# Substitutions in a minibinder against a cupin type-2 domain-containing protein

The target was a cupin type-2 domain-containing protein.

Target sequence: MAEHDKPVVTRKGEEAQNTGQSGGAVRVSGVSVQHTPATKIWFGKVFNEPGYRSLPHHHGEAETGGYVFTGKARIYFGENFSEYIDMSEGDFVFVPPFMPHVEANMSTTEELIWLTTRTPENIVVNLPEVEDSTLTGYVRVGTHVEAH

Starting minibinder: MLRELADEIERAVESGDVERARRLVERARALLPGVGDYKVKTRLMAFLFYASRALFYLERGDRELARKFIAAMEEMYEILREAIEEYRRRARR

Computed backbone of the complex, before any changes:
Amino acid sequence: MAEHDKPVVTRKGEEAQNTGQSGGAVRVSGVSVQHTPATKIWFGKVFNEPGYRSLPHHHGEAETGGYVFTGKARIYFGENFSEYIDMSEGDFVFVPPFMPHVEANMSTTEELIWLTTRTPENIVVNLPEVEDSTLTGYVRVGTHVEAH
Amino acid sequence: MLRELADEIERAVESGDVERARRLVERARALLPGVGDYKVKTRLMAFLFYASRALFYLERGDRELARKFIAAMEEMYEILREAIEEYRRRARR
């Protein structure tokens, strides 16, 4: 593929699924180092089914910009995930590097869709040893071994 | 200073000294309000997250898991140290 000599389009439905994931937050890549000429950005969609949440994770050195395309979202953060911020359709969020967090769909009936960018790429570092039992009322999707 | 605190936290957790570990983690947490630099602050917050988790598991008697979080704390310390050095270079300019 010719690098940097023309714009490259990822067509709807052709986003790449072989990227970092965290439980009930499913990511697909639109722009990434893996299947476009990009070297410094990742841009993708993140899906949370009704009532679903991610596992505890952070994005390493990556800075995250998120936009709630549709739905209602909450991000838990801080020690013991005792802090949170709510967002609705049309809102933007910034998540700092290295900040452990959990994103959740606040709706029990509607899908949550984020448009999300990360620099330089979709770094997802899951934290399976971090206790998250205080985050109740959501569907927690993870490996069944991690759900002790 | 922070290197010394990280070493003391590690030693307290490795020795199973819950009370000492708790005091040391609180001392480290007390540094946060004085940090204004974005890179230093975000990395210090992550360092404190792992130190706090090490203490959390030590208090529950899970010393193996506490040591894993000490290792994570140490990895984060190196990243934090680099941010502090970068900040100091800027301040000298």

All structures and outcomes described here were computed, and nothing was measured experimentally.

## Step 1: M to F at position 76

Each step was compared with the template, the best design so far, initially the starting minibinder. Binder M76, in helix 4, packed against target F98. Changing it to F weakened the modelled interaction. No reliable pose emerged, perhaps because a rigid ring fitted beside F98 less easily than flexible methionine.

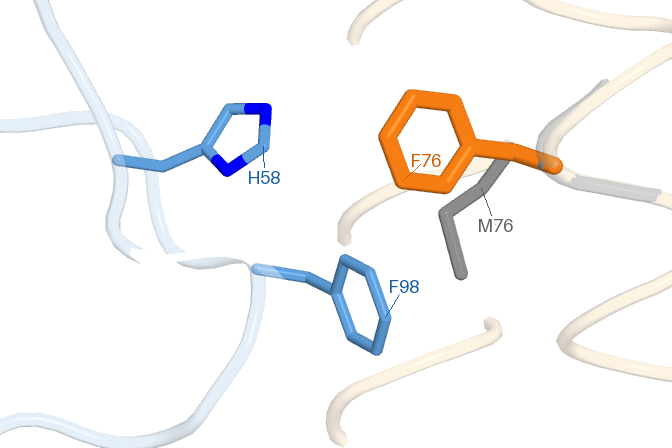
M to F at position 76, overlaid on the template's pose near target H58 and F98, with the old side chain gray, the new one orange and target residues blue. Only one of the repeated predictions is pictured each time, with dashes for its possible hydrogen bonds; the description keeps to bonds found in a majority of the models.

## Step 2: F to E at position 49

In helix 3, binder F49 lay against target P100 and V130. With E there, predicted binding was weaker. The binder could not be placed with confidence; a charge probably suited these nonpolar neighbors poorly.

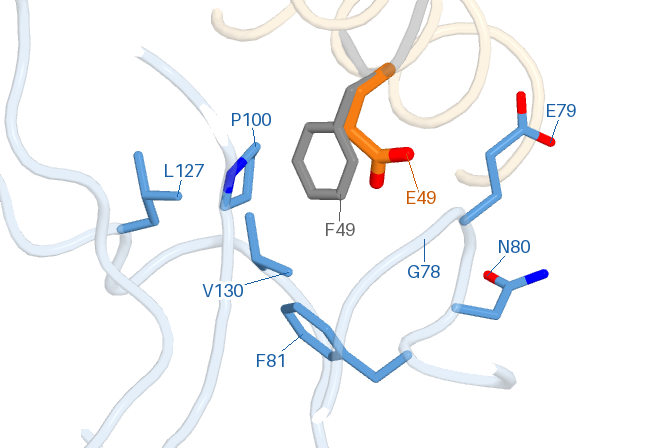
F to E at position 49, overlaid on the template's pose near target F81, P100 and V130.

## Step 3: F to Y at position 49

The same ring, still against target P100 and V130, gained a hydroxyl. The calculation disfavored this substitution and left the pose uncertain. The site may have had neither room nor a partner for a polar tip.

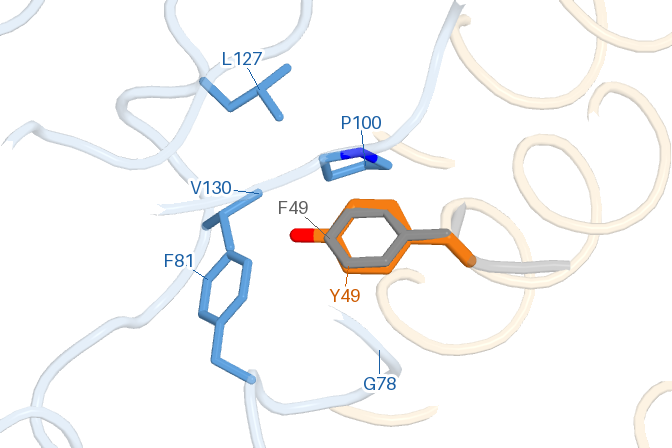
Y replacing F at position 49, superimposed on the template's pose beside target F81, P100 and V130.

## Step 4: R to M at position 43 and F to W at position 69

Binder R43, in helix 3, rested on target F98, while F69, in helix 4, met target E129 and V130. Together the substitutions were predicted to impair binding. No dependable pose resulted, and the loss of arginine could not be separated from the added bulk of tryptophan.

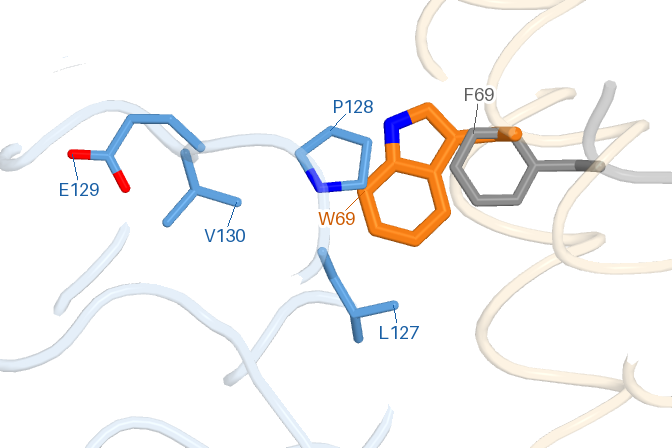
F to W at position 69, with target L127, P128, E129 and V130.

## Step 5: R to Y at position 29

From helix 2, binder R29 formed a salt bridge with target E79. The predicted effect of tyrosine was negative. The binder's placement became uncertain, and although tyrosine cannot form that bridge, its bulky ring could equally have been responsible.

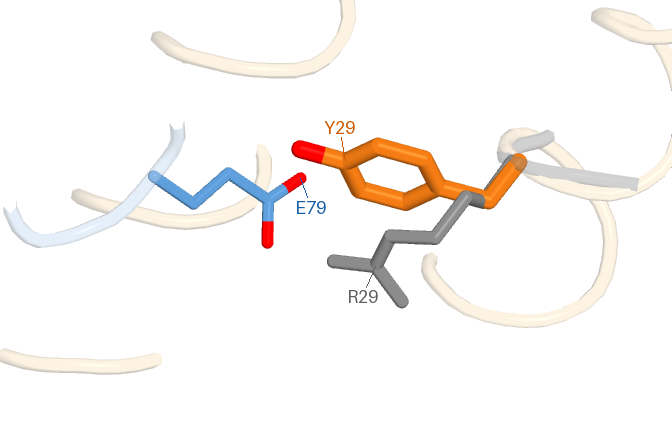
R to Y at position 29, overlaid on the template's pose near target E79.

## Step 6: R to F at position 43

This time binder R43, which lay on target F98, was replaced alone. The modelled interaction got weaker. There was no trustworthy pose to inspect, but a second phenyl ring apparently could not reproduce the reach or charge of arginine.

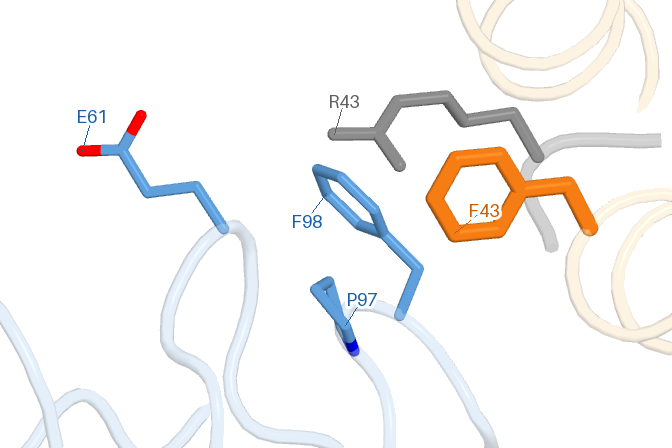
R to F at position 43, beside target E61, P97 and F98.

## Step 7: Y to N at position 57 and F to R at position 69

Binder Y57, in helix 3, hydrogen-bonded to the backbone of target E129 and E131, and F69 packed on target E129 and V130. The pair was disfavored by the calculation. The pose was unresolved; either shortening Y57 or giving up the ring at 69 could have loosened the hold on this loop.

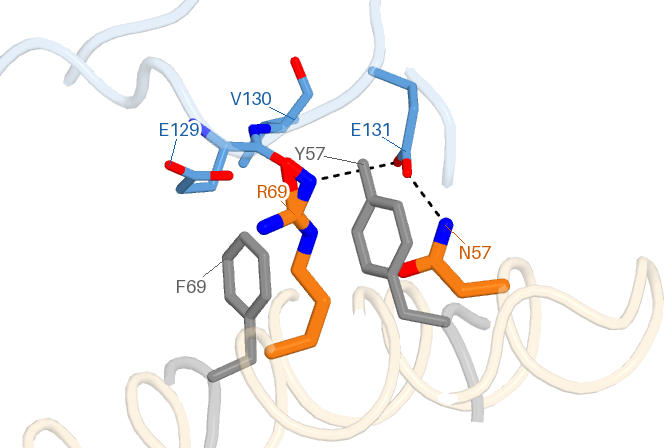
Y to N at position 57 and F to R at position 69, with target E129, V130 and E131.

## Step 8: M to Q at position 76

Glutamine offered a similar length to binder M76, which leaned on target F98. Predicted binding was weaker. No convincing pose was found, and together with step 1 this suggested that the site preferred a side chain both flexible and nonpolar.

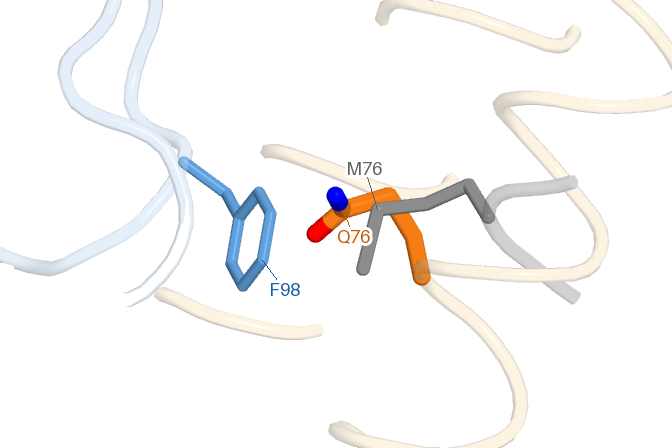
M to Q at position 76, next to target F98.

## Step 9: R to N at position 60

Binder R60, in helix 3, only grazed target E131. Asparagine was predicted to impair binding. The pose became unreliable, which so marginal a contact did not explain, though asparagine is generally less comfortable in a helix.

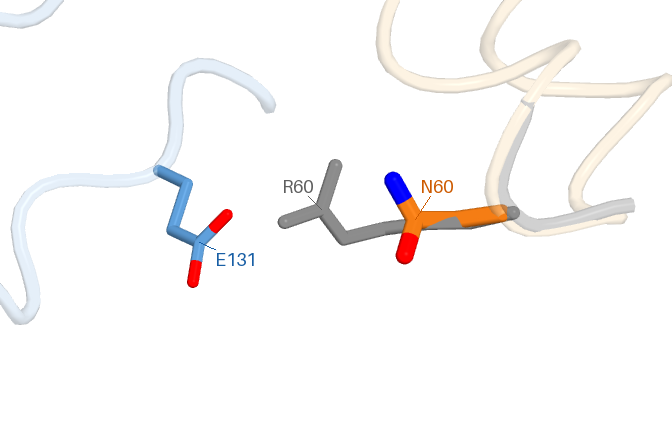
R to N at position 60, superimposed on the template's pose near target E131.

## Step 10: A to Y at position 72

Binder A72, in helix 4, had no consistent contact with the target. With tyrosine, the modelled interaction became much stronger. Y72 packed on target L127 and P128, probably spanning a gap that alanine was too short to cross and covering nonpolar surface. This variant became the template.

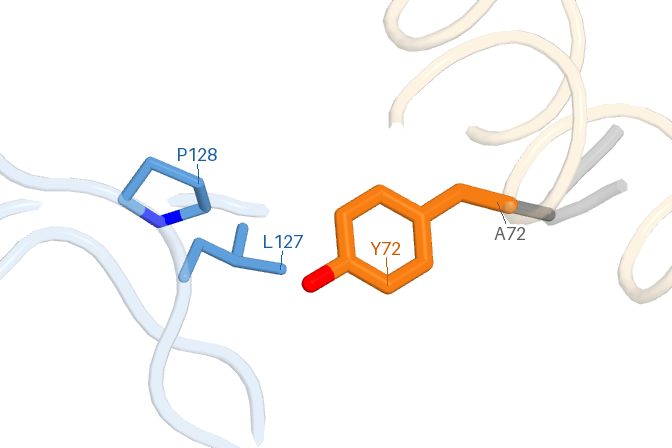
A to Y at position 72, with target L127 and P128.

## Step 11: F to H at position 56

In the new template, binder F56, in helix 3, just brushed target N80. The predicted effect of histidine was strongly negative. The model no longer settled on a pose, a larger consequence than that light contact could account for.

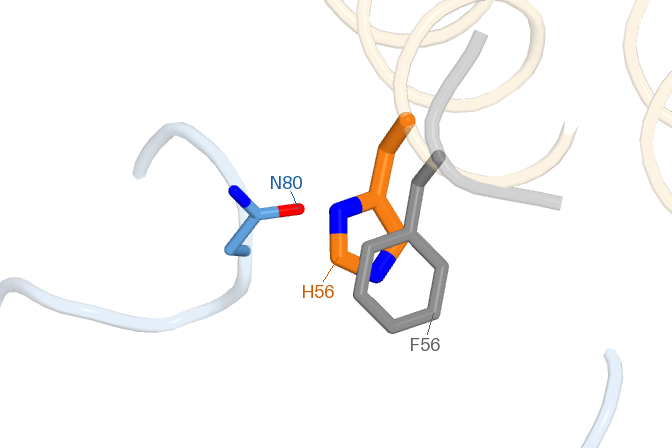
F to H at position 56, near target N80.

## Step 12: F to Y at position 69

Binder F69 now rested on target P128. Tyrosine was predicted to improve binding, and the substitution was carried forward. Y69 packed on the same proline, so the contacts did not explain the gain. Possibly the hydroxyl suited a partly exposed edge while the ring preserved the packing.

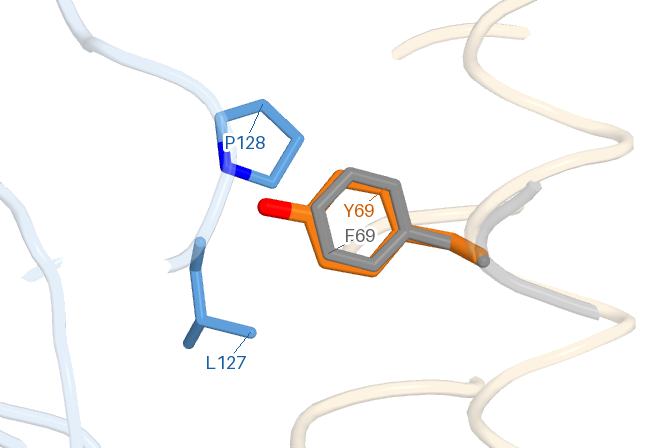
F to Y at position 69, beside target L127 and P128.

## Step 13: F to D at position 49 and M to I at position 76

Binder F49 by now sat against target G78, F81 and P100, and M76 remained on target F98. Predicted binding was much weaker for the double substitution, so the template stayed. The binder adopted a different pose, with D49 against target I123 and I76 against target E61. Both original packing sites had been abandoned. A charge at 49 was a plausible cause, given step 2, but the branched isoleucine may also have contributed.

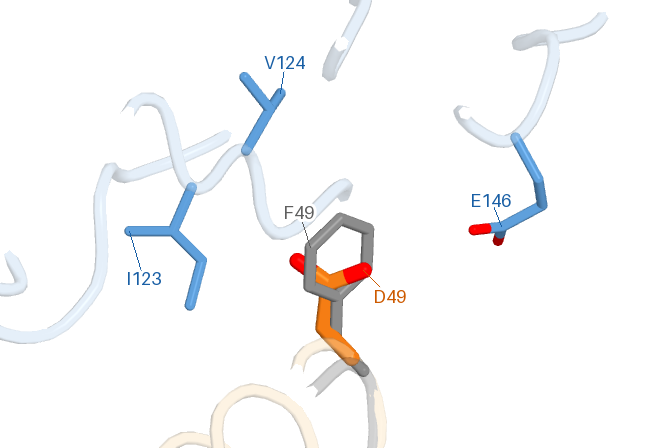
F to D at position 49, with the old binder overlaid on the new pose near target I123, V124 and E146.

## Step 14: R to I at position 29

Binder R29 still made its salt bridge to target E79. Isoleucine left predicted binding essentially unchanged, and the template kept its arginine. I29 had no stable target contact, and the pose differed. The bridge therefore seemed dispensable for predicted strength, though it may have helped set the orientation.

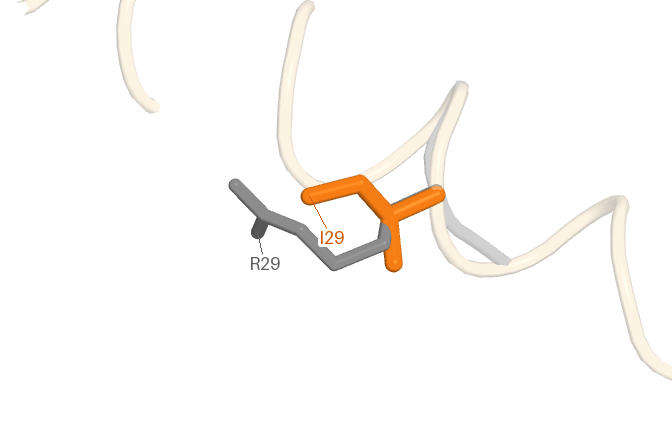
R to I at position 29, with the old binder overlaid on the new pose and no target residue near enough to draw.

## Step 15: R to K at position 43

Lysine preserved the positive charge of binder R43, which packed on target F98. The calculation strongly disfavored it. K43 still touched F98, but elsewhere binder Y38 lost its hydrogen bond to target E63 while picking up target P96, F49 left target G78, and L65 left target P128. Charge alone seemed insufficient; arginine's flat guanidinium group may have seated the binder in a way that neither lysine nor phenylalanine could.

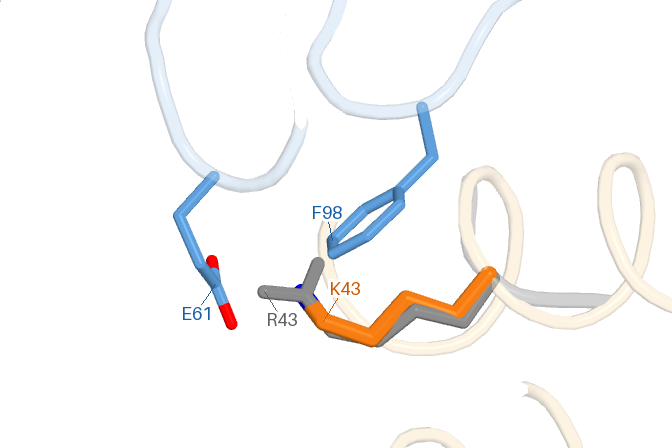
R to K at position 43, with target E61 and F98.

## Step 16: Y to R at position 38 and Y to Q at position 50

Both tyrosines belonged to binder helix 3. Y38 hydrogen-bonded to target E63 and packed on P97, while Y50 hydrogen-bonded to target H58 and packed on L127. Replacing them made the modelled interaction much weaker. No credible pose remained. Each tyrosine had combined ring packing with a polar contact, which the replacements probably could not match, but their separate contributions were unknown.

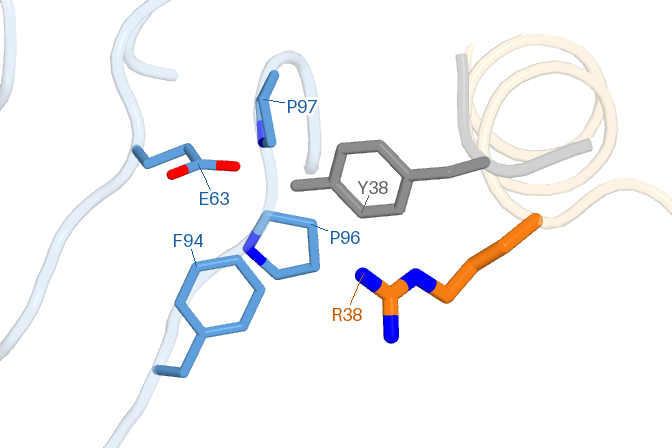
Y to R at position 38, among target E63, F94, P96 and P97.

## Step 17: R to Q at position 53 and F to H at position 56

Binder R53, in helix 3, hydrogen-bonded to target N80, and F56 packed against the same residue. The predicted effect was positive, and both substitutions entered the template. Q53 packed on N80 and hydrogen-bonded to both its side chain and its backbone, while H56 kept the packing contact. Binder F49 gained contact with target E79, and binder S52 lost its hydrogen bond to E79.

Glutamine's amide can both donate and accept hydrogen bonds, which plausibly suited asparagine. However, it was never tried alone. Histidine by itself had been strongly disfavored in step 11, before Y69 was present, so its effect appeared to depend on its neighbors.

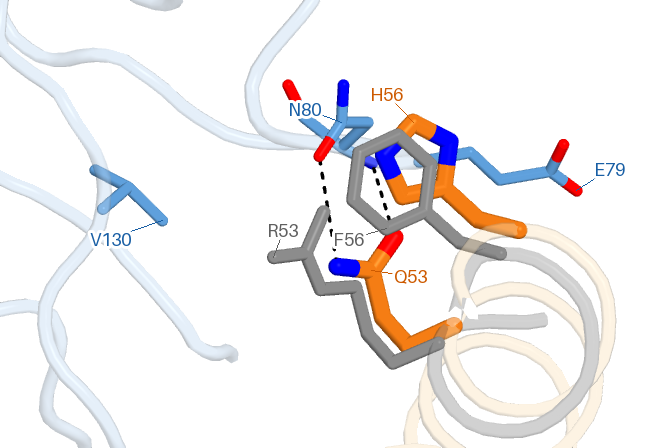
R to Q at position 53 and F to H at position 56, with target E79, N80 and V130.

## The resulting design

The best design came from step 17 and carried Q53, H56, Y69 and Y72. Its predicted binding was much stronger than that of the starting minibinder, and its interface was modelled with confidence.

Final sequence: MLRELADEIERAVESGDVERARRLVERARALLPGVGDYKVKTRLMAFLFYASQALHYLERGDRELARKYIAYMEEMYEILREAIEEYRRRARR

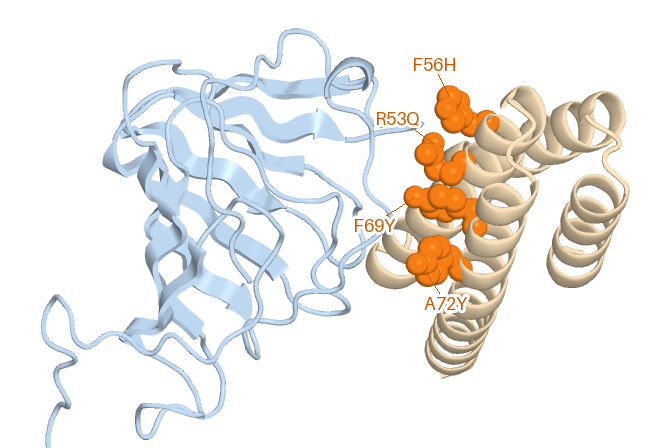
The whole final complex, with the target pale blue, the binder pale orange and side chains that differ from the start as orange spheres.

## What this target wants from a binder

The predictions favored aromatic cover over target L127 and P128. Binder Y72 gave the largest gain and Y69 added to it, with L65 and K68 also lying against the proline. Around target F98, they favored arginine at binder position 43 and flexible, nonpolar methionine at 76, accompanied by A46 and I79, which were never varied.

Binder position 49 did best with phenylalanine against target G78, E79, F81 and P100. The calculations also supported keeping Y38 and Y50, hydrogen-bonded to target E63 and H58, and placing Q53 and H56 at target N80, although each pair was supported only jointly. The salt bridge from binder R29 to target E79 appeared optional.

The substitutions to avoid, by these predictions, were an acid or hydroxyl at binder position 49, lysine or phenylalanine at 43, phenylalanine or glutamine at 76, tyrosine at 29, asparagine at 60, and histidine at 56 on its own.